Researcher: The site centres on a glutamate near the end of a helix in the target, a bacterial HicA-family addiction module toxin. The binder is a nanobody, numbered sequentially along its chain.

Target sequence: MPLSGKDMRKLFLEVGYEIDSGGGKGSHWKLKKSGCPTAIVPNHKTLKPGTEHSLKKLLKAAGGKTK

Starting nanobody: QVQLQESGGGLVQAGGSLRLSCAASERTFSDYSVGWFRQGPGKEREFAAAIMALSGTTYYADSVKGRFTISRDNDKNTVYLQMNSLKPDDTAVYYCAAGSPGYSINKFKLGKSDYWGQGTQVTVSS

Predicted structure:
Amino acid sequence: MPLSGKDMRKLFLEVGYEIDSGGGKGSHWKLKKSGCPTAIVPNHKTLKPGTEHSLKKLLKAAGGKTK
Amino acid sequence: QVQLQESGGGLVQAGGSLRLSCAASERTFSDYSVGWFRQGPGKEREFAAAIMALSGTTYYADSVKGRFTISRDNDKNTVYLQMNSLKPDDTAVYYCAAGSPGYSINKFKLGKSDYWGQGTQVTVSS
Repeated sequence: MPLSGKDMRKLFLEVGYEIDSGGGKGSHWKLKKSGCPTAIVPNHKTLKPGTEHSLKKLLKAAGGKTK
Repeated sequence: QVQLQESGGGLVQAGGSLRLSCAASERTFSDYSVGWFRQGPGKEREFAAAIMALSGTTYYADSVKGRFTISRDNDKNTVYLQMNSLKPDDTAVYYCAAGSPGYSINKFKLGKSDYWGQGTQVTVSS
């Protein structure tokens, strides 16, 4: 089931990313977490499959640390 | 409007184990990130463990890492905290807490939450 940009943003927020206030004209959110790559999340109702896949990989690496 | 109820607290000897349960009312508890917090005598409430709703990621305070395990059973609408190798310093009131979907682990680590249980006493004797 495809995620929205808002859903993806929530996943990144859960694992400690913060919204960077310096975002563009509202087409995407820039999310940052110390020691992790910047995540660029499009503000779309339905993420493209390639974008969703790439963000899930980043999310897993950034929040998938075991215990 | 999530109502949380902790259970499983009690008196245990050092080196022993306890399992705490956090049950929710009839709402979909699986949608919430859940944290366990504790407040020892004369101390501030501190973060102990969390399991995040959307990612499933678990987090532990350094003081409990390796000894405590958080888990959830969505079919039973319950989150557990297994506490092994208990020490007198683990003596505290343990609180279950819940955050809405997307709740940040950073907020839990700062001692914040949207909903709180009433707490259950854990006492570890030496």

How do they meet?

Modeller: Every structure and outcome here is computed by prediction, and none is measured. The glutamate is target E14. In the binder's CDR2, M52 and L54 rest against it, while A53, L54 and S55 hydrogen-bond to it. In CDR3, S104 bonds to the backbone of target L13, I105 to that of E14, and N106 to the G16 backbone and to E18.

Researcher: Take A to H at position 53, G to K at 102, I to N at 105 and N to H at 106. Does predicted affinity go up or down?

Modeller: Down, by a lot. The variant has no reliable placement, so its new contacts are unknown. Binder I105 lies against target V15, and a polar asparagine probably suits that greasy spot poorly, though any of these mutations could be responsible.

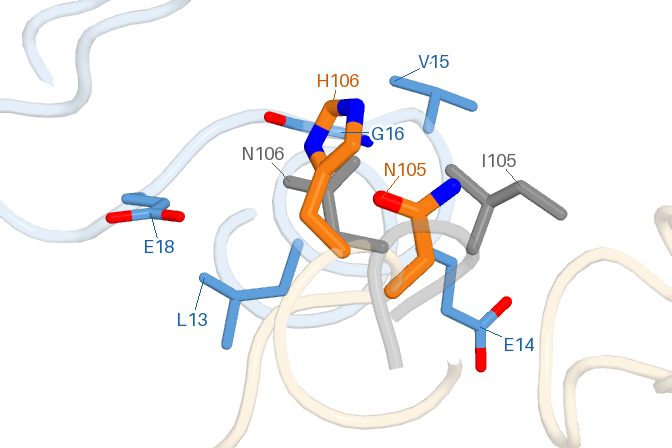
I to N at 105 and N to H at 106 near target E14, V15, G16 and E18, with old side chains gray, new ones orange and target residues blue. These views use one predicted model apiece and draw its polar contacts as dashes; the text follows the consensus of the predictions, so the two can differ.

Researcher: I need a binder at least as good as the incumbent, our best so far. Do S to I at position 55, Y to W at 103, I to V at 105 and N to Y at 106 clear that bar?

Modeller: No, the prediction falls far short, with no settled pose. Isoleucine lacks the hydroxyl that S55 offers target E14, and tyrosine may be too long to reproduce the bonds from N106 to target G16 and E18.

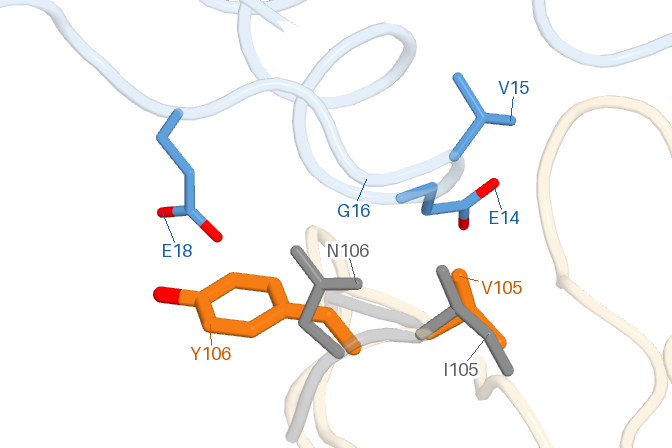
N to Y at 106 and I to V at 105, overlaid on the earlier pose, near target V15, G16 and E18.

Researcher: Is the variant with Y to F at position 59, G to N at 102, Y to R at 103 and N to D at 106 a downgrade?

Modeller: Yes, a predicted downgrade, and its docking is uncertain. The first three positions only graze the target. Aspartate at 106 would put a negative charge beside target E18, a plausible cause that this group cannot isolate.

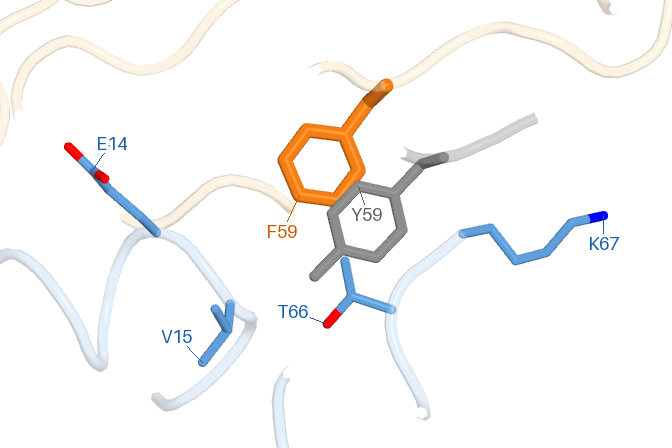
Y to F at 59, with target E14, V15, T66 and K67.

Researcher: Which way does Y to K at position 103 alone push affinity?

Modeller: Up, in the prediction, so this becomes the incumbent. Lysine skims target L13 and E14 just as tyrosine does, so its contacts don't explain the gain. A positive charge may help near the target's glutamates, but no salt bridge appears.

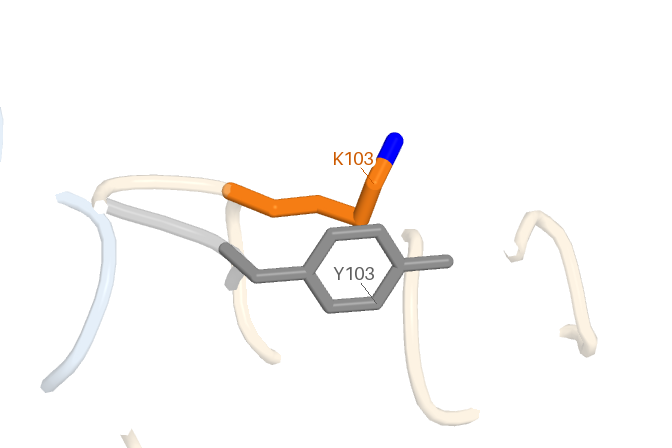
Y to K at 103, with no target residue close enough to draw.

Researcher: Does a variant with S to A at position 33, L to I at 54, S to N at 104 and I to F at 105 hold up against that?

Modeller: No, it is predicted to be far weaker and finds no dependable fit. In the incumbent, L54 leans on target K10 and E14, S104 now bonds to E18, and I105 pairs backbones with L13 while touching E14. Reshaping them together may spoil a close fit, even with similar chemistry.

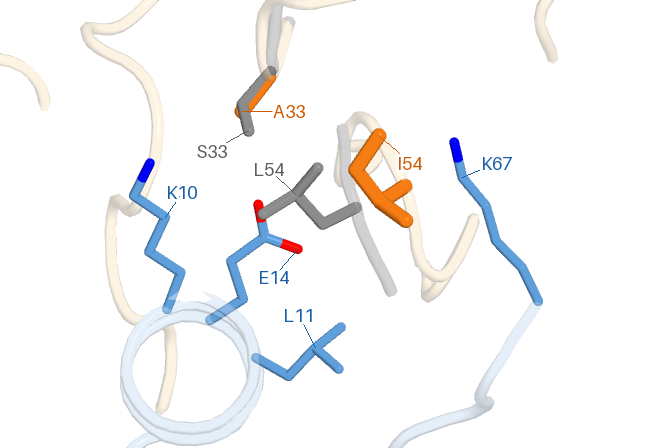
L to I at 54 and S to A at 33, overlaid on the earlier pose, near target K10, L11 and E14.

Researcher: Should I count M to T at position 52, S to D at 55, I to F at 105 and N to R at 106 as a step back?

Modeller: Yes, a large one as modelled, with no trustworthy pose. Threonine shortens the side chain with which M52 reaches target E14, and aspartate at 55 faces that glutamate with a like charge. Arginine could in principle pair with target E18, but it doesn't rescue this combination.

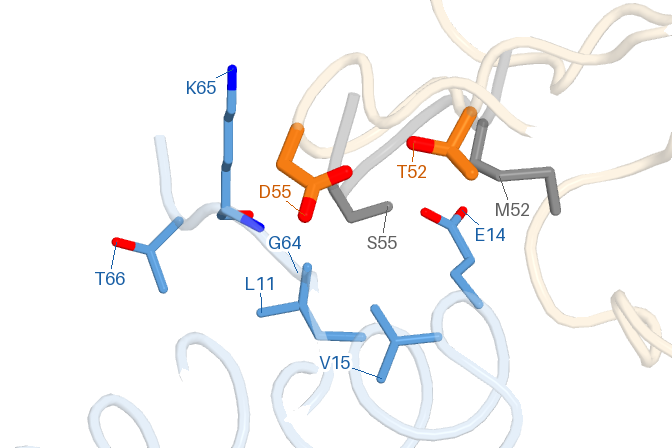
S to D at 55 and M to T at 52, overlaid on the earlier pose, near target L11, E14 and V15.

Researcher: What is your view of P to A at position 101, up or down?

Modeller: Predicted affinity goes up, and the mutation is kept. Both residues merely brush target K10 and E14. Removing the proline ring may let CDR3 settle more comfortably, though the contacts don't show that.

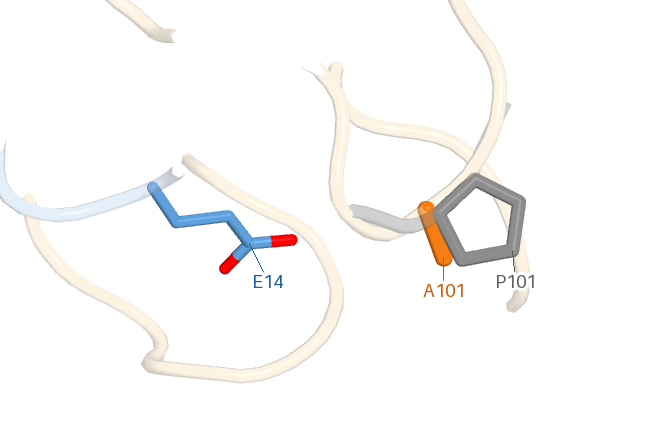
P to A at 101, beside target E14.

Researcher: Do S to T at position 55, G to S at 56, T to A at 57 and T to I at 58 at least equal the incumbent?

Modeller: Yes, they are predicted to surpass it, and all carry forward. T55 keeps serine's hydrogen bonds to target E14 and, with an extra methyl, nestles against L11, E14 and V15. Binder L54 also picks up target L11. Position 56 stays peripheral, while 57 and 58 lose touch with target T66. The added packing could help, but the credit belongs to the group.

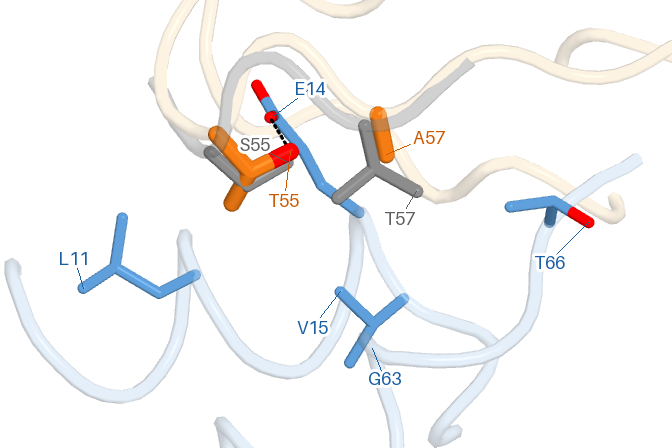
S to T at 55 and T to A at 57, with target L11, E14, V15 and T66.

Researcher: Is L to R at position 110 a downgrade?

Modeller: No, essentially a lateral move in the prediction, so the incumbent stays. Neither side chain has lasting contact with the target, which may be why so large a chemical change is tolerated.

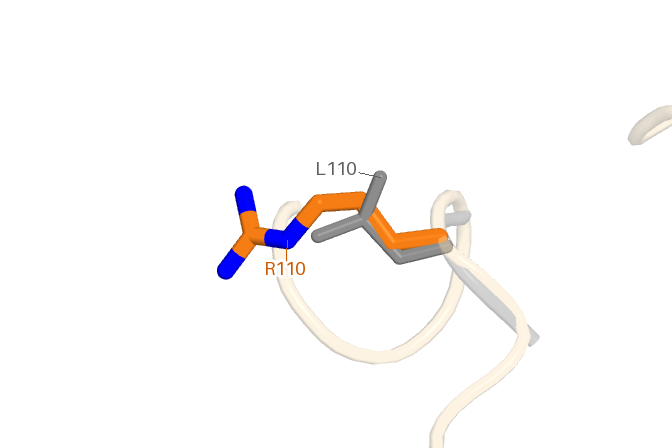
L to R at 110, with no target residue close enough to draw.

Researcher: Does S to A at position 113 raise or lower affinity?

Modeller: It lowers it sharply in this prediction, leaving the placement unresolved. S113 has no stable contact with the target, so the interface offers no explanation.

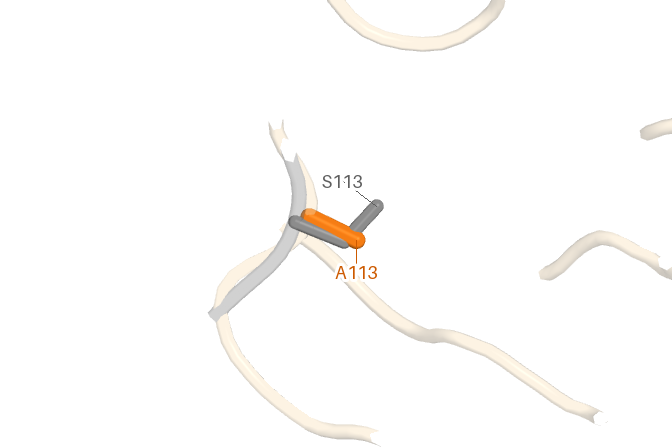
S to A at 113, overlaid on the earlier pose, with no target residue close enough to draw.

Researcher: Do G to R at position 99 and S to E at 100 meet the incumbent's standard?

Modeller: Yes, they exceed it in the prediction and form the new incumbent. Neither position engages the target before or after. They might steady CDR3 from within, but that is conjecture.

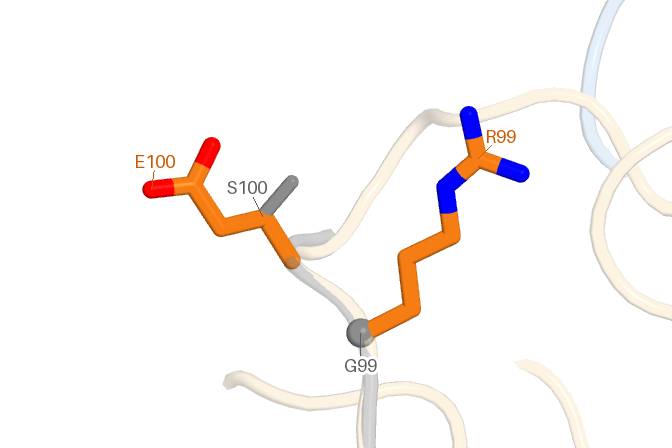
G to R at 99 and S to E at 100, with no target residue close enough to draw.

Researcher: Would A to D at position 101 with S to W at 104 be a downgrade?

Modeller: Yes, a severe one as computed, without a credible pose. Aspartate brings negative charge near target E14, and tryptophan puts a bulky ring where a small hydroxyl bonds to target E18. Either could be costly.

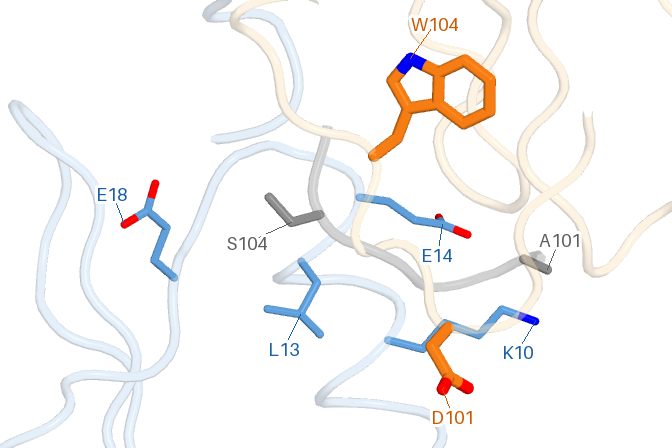
S to W at 104 and A to D at 101, with target K10, L13, E14 and E18.

Researcher: Where do A to P at position 53, L to Q at 54, S to T at 56 and S to T at 104 send affinity?

Modeller: Far down, by prediction, and the binder has no clear seat. Glutamine makes position 54 polar where leucine covers target K10, L11 and E14, and proline may distort CDR2 next door. Threonine keeps a hydroxyl at 104, and its own effect can't be separated.

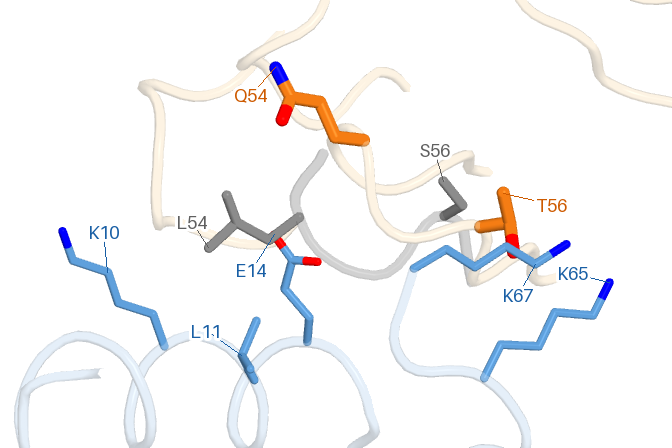
L to Q at 54 and S to T at 56, overlaid on the earlier pose, near target K10, L11, E14 and K67.

Researcher: Does S to A at position 113 clear the bar on the present incumbent?

Modeller: Yes, it is predicted to match it, though the incumbent stays. Neither residue holds on to the target. This background differs from the earlier one by R99 and E100, so those may buffer the change, or the earlier drop may reflect an unsteady prediction.

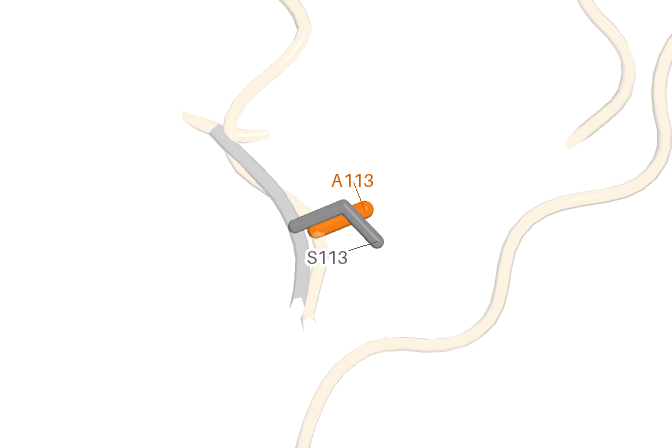
S to A at 113, with no target residue close enough to draw.

Researcher: Are L to Y at position 54, T to R at 55, G to S at 102 and I to F at 105 a downgrade together?

Modeller: Yes, a big predicted loss, with no convincing arrangement. All of these positions meet target E14, including G102, whose backbone now bonds to it. Every replacement is larger, so crowding is a reasonable guess despite arginine's complementary charge.

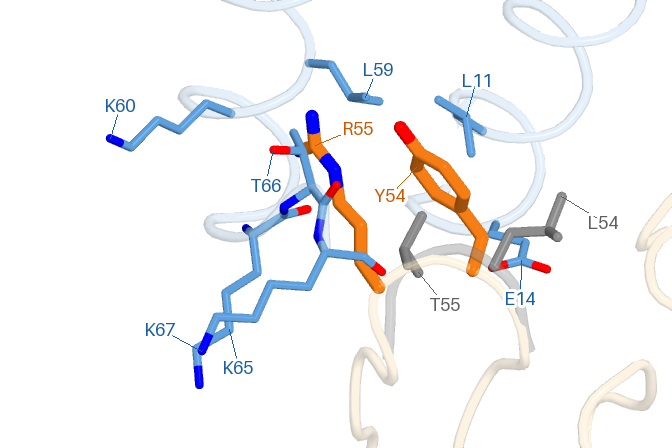
L to Y at 54 and T to R at 55, overlaid on the earlier pose, near target L11, E14 and K65.

Researcher: And T to S at position 55, up or down?

Modeller: Neither direction, the prediction suggests, and T55 stays. Serine keeps the hydrogen bonds to target E14 but gives up threonine's packing, and binder L54 loses target L11. So the hydroxyl seems to matter more than the methyl, and threonine alone may not explain the earlier CDR2 gain.

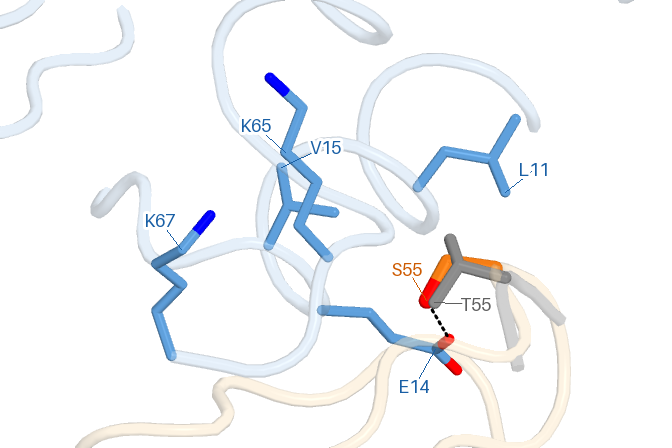
T to S at 55, with target L11, E14 and V15.

Researcher: Is L to D at position 54 with K to N at 103 as good as the incumbent?

Modeller: No, it is expected to bind far more weakly, and its pose is indeterminate. Aspartate replaces leucine's nonpolar surface with a negative charge beside target E14, while 103 loses its positive charge. Both plausibly hurt.

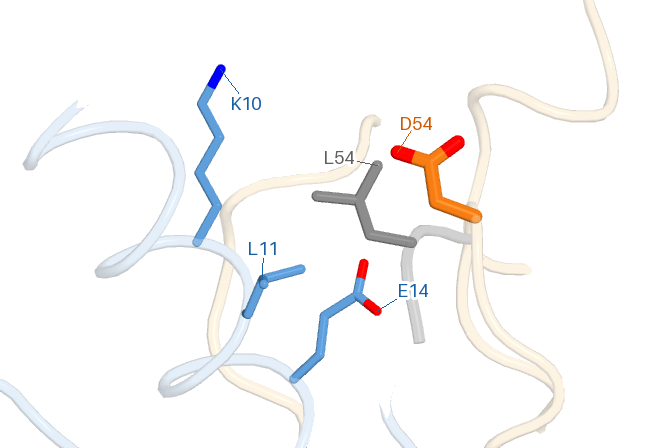
L to D at 54, overlaid on the earlier pose, near target K10, L11 and E14.

Researcher: Should S to L at position 104 alone be considered a downgrade?

Modeller: Yes, a steep one in the model, which can no longer place the binder with assurance. Leucine's side chain cannot make serine's hydrogen bond to target E18. Since variants carrying asparagine, threonine or tryptophan here also fare badly, small size may matter along with polarity.

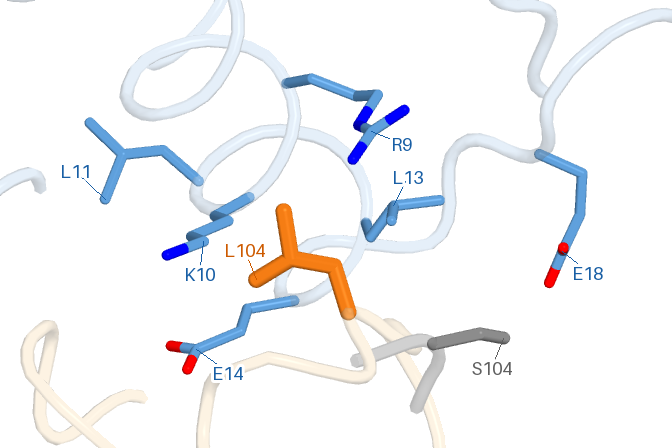
S to L at 104, overlaid on the earlier pose, near target L13, E14 and E18.

Researcher: Does S to Q at position 56 move affinity up or down?

Modeller: Neither, as predicted, so the incumbent stands. Serine only grazes target K67 and glutamine makes no persistent contact, so little seems to be at stake.

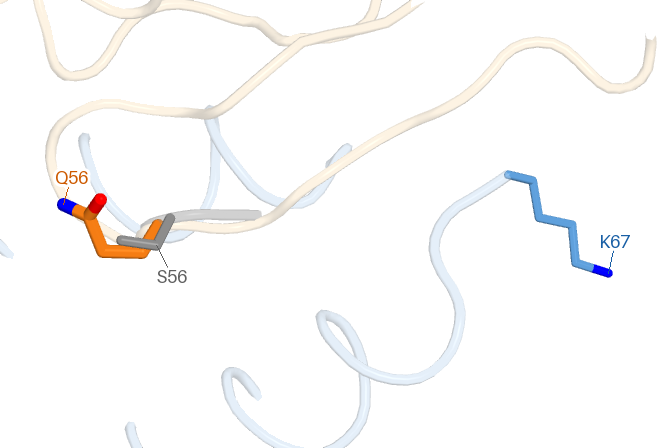
S to Q at 56, beside target K67.

Researcher: Which design is best overall?

Modeller: The one carrying T55, S56, A57, I58, R99, E100, A101 and K103. It is predicted to bind far better than the start, with a confidently modelled interface.

Final nanobody: QVQLQESGGGLVQAGGSLRLSCAASERTFSDYSVGWFRQGPGKEREFAAAIMALTSAIYYADSVKGRFTISRDNDKNTVYLQMNSLKPDDTAVYYCAAREAGKSINKFKLGKSDYWGQGTQVTVSS

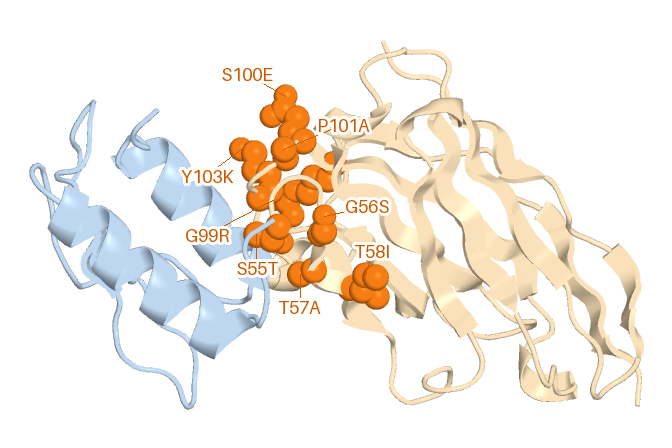
The final complex, with the target pale blue, the binder pale orange and side chains that differ from the start as orange spheres.

Researcher: What does this target want from a binder?

Modeller: The predictions favor surrounding target E14 with nonpolar packing and neutral hydrogen bonds. Binder M52, L54 and I105 supply the packing, with L54 also covering target K10 and L11. Position 55 suits a small hydroxyl, serine or threonine. The backbones of L54, T55 and G102 bond to E14, Y59 bonds to its backbone, and I105 pairs backbones with target L13. In the adjoining target loop, E18 is met by small polar S104 and by N106, which also holds the G16 backbone.

They disfavor leucine at 104 most directly. From grouped mutations, and so less certainly, they also disfavor bulk at 54, 55, 102 and 105, polar replacements for L54 or I105, and acidic side chains facing target E14 or E18. The predicted gains come largely from changes around this core, such as alanine at 101 and lysine at 103, that leave its chemistry intact.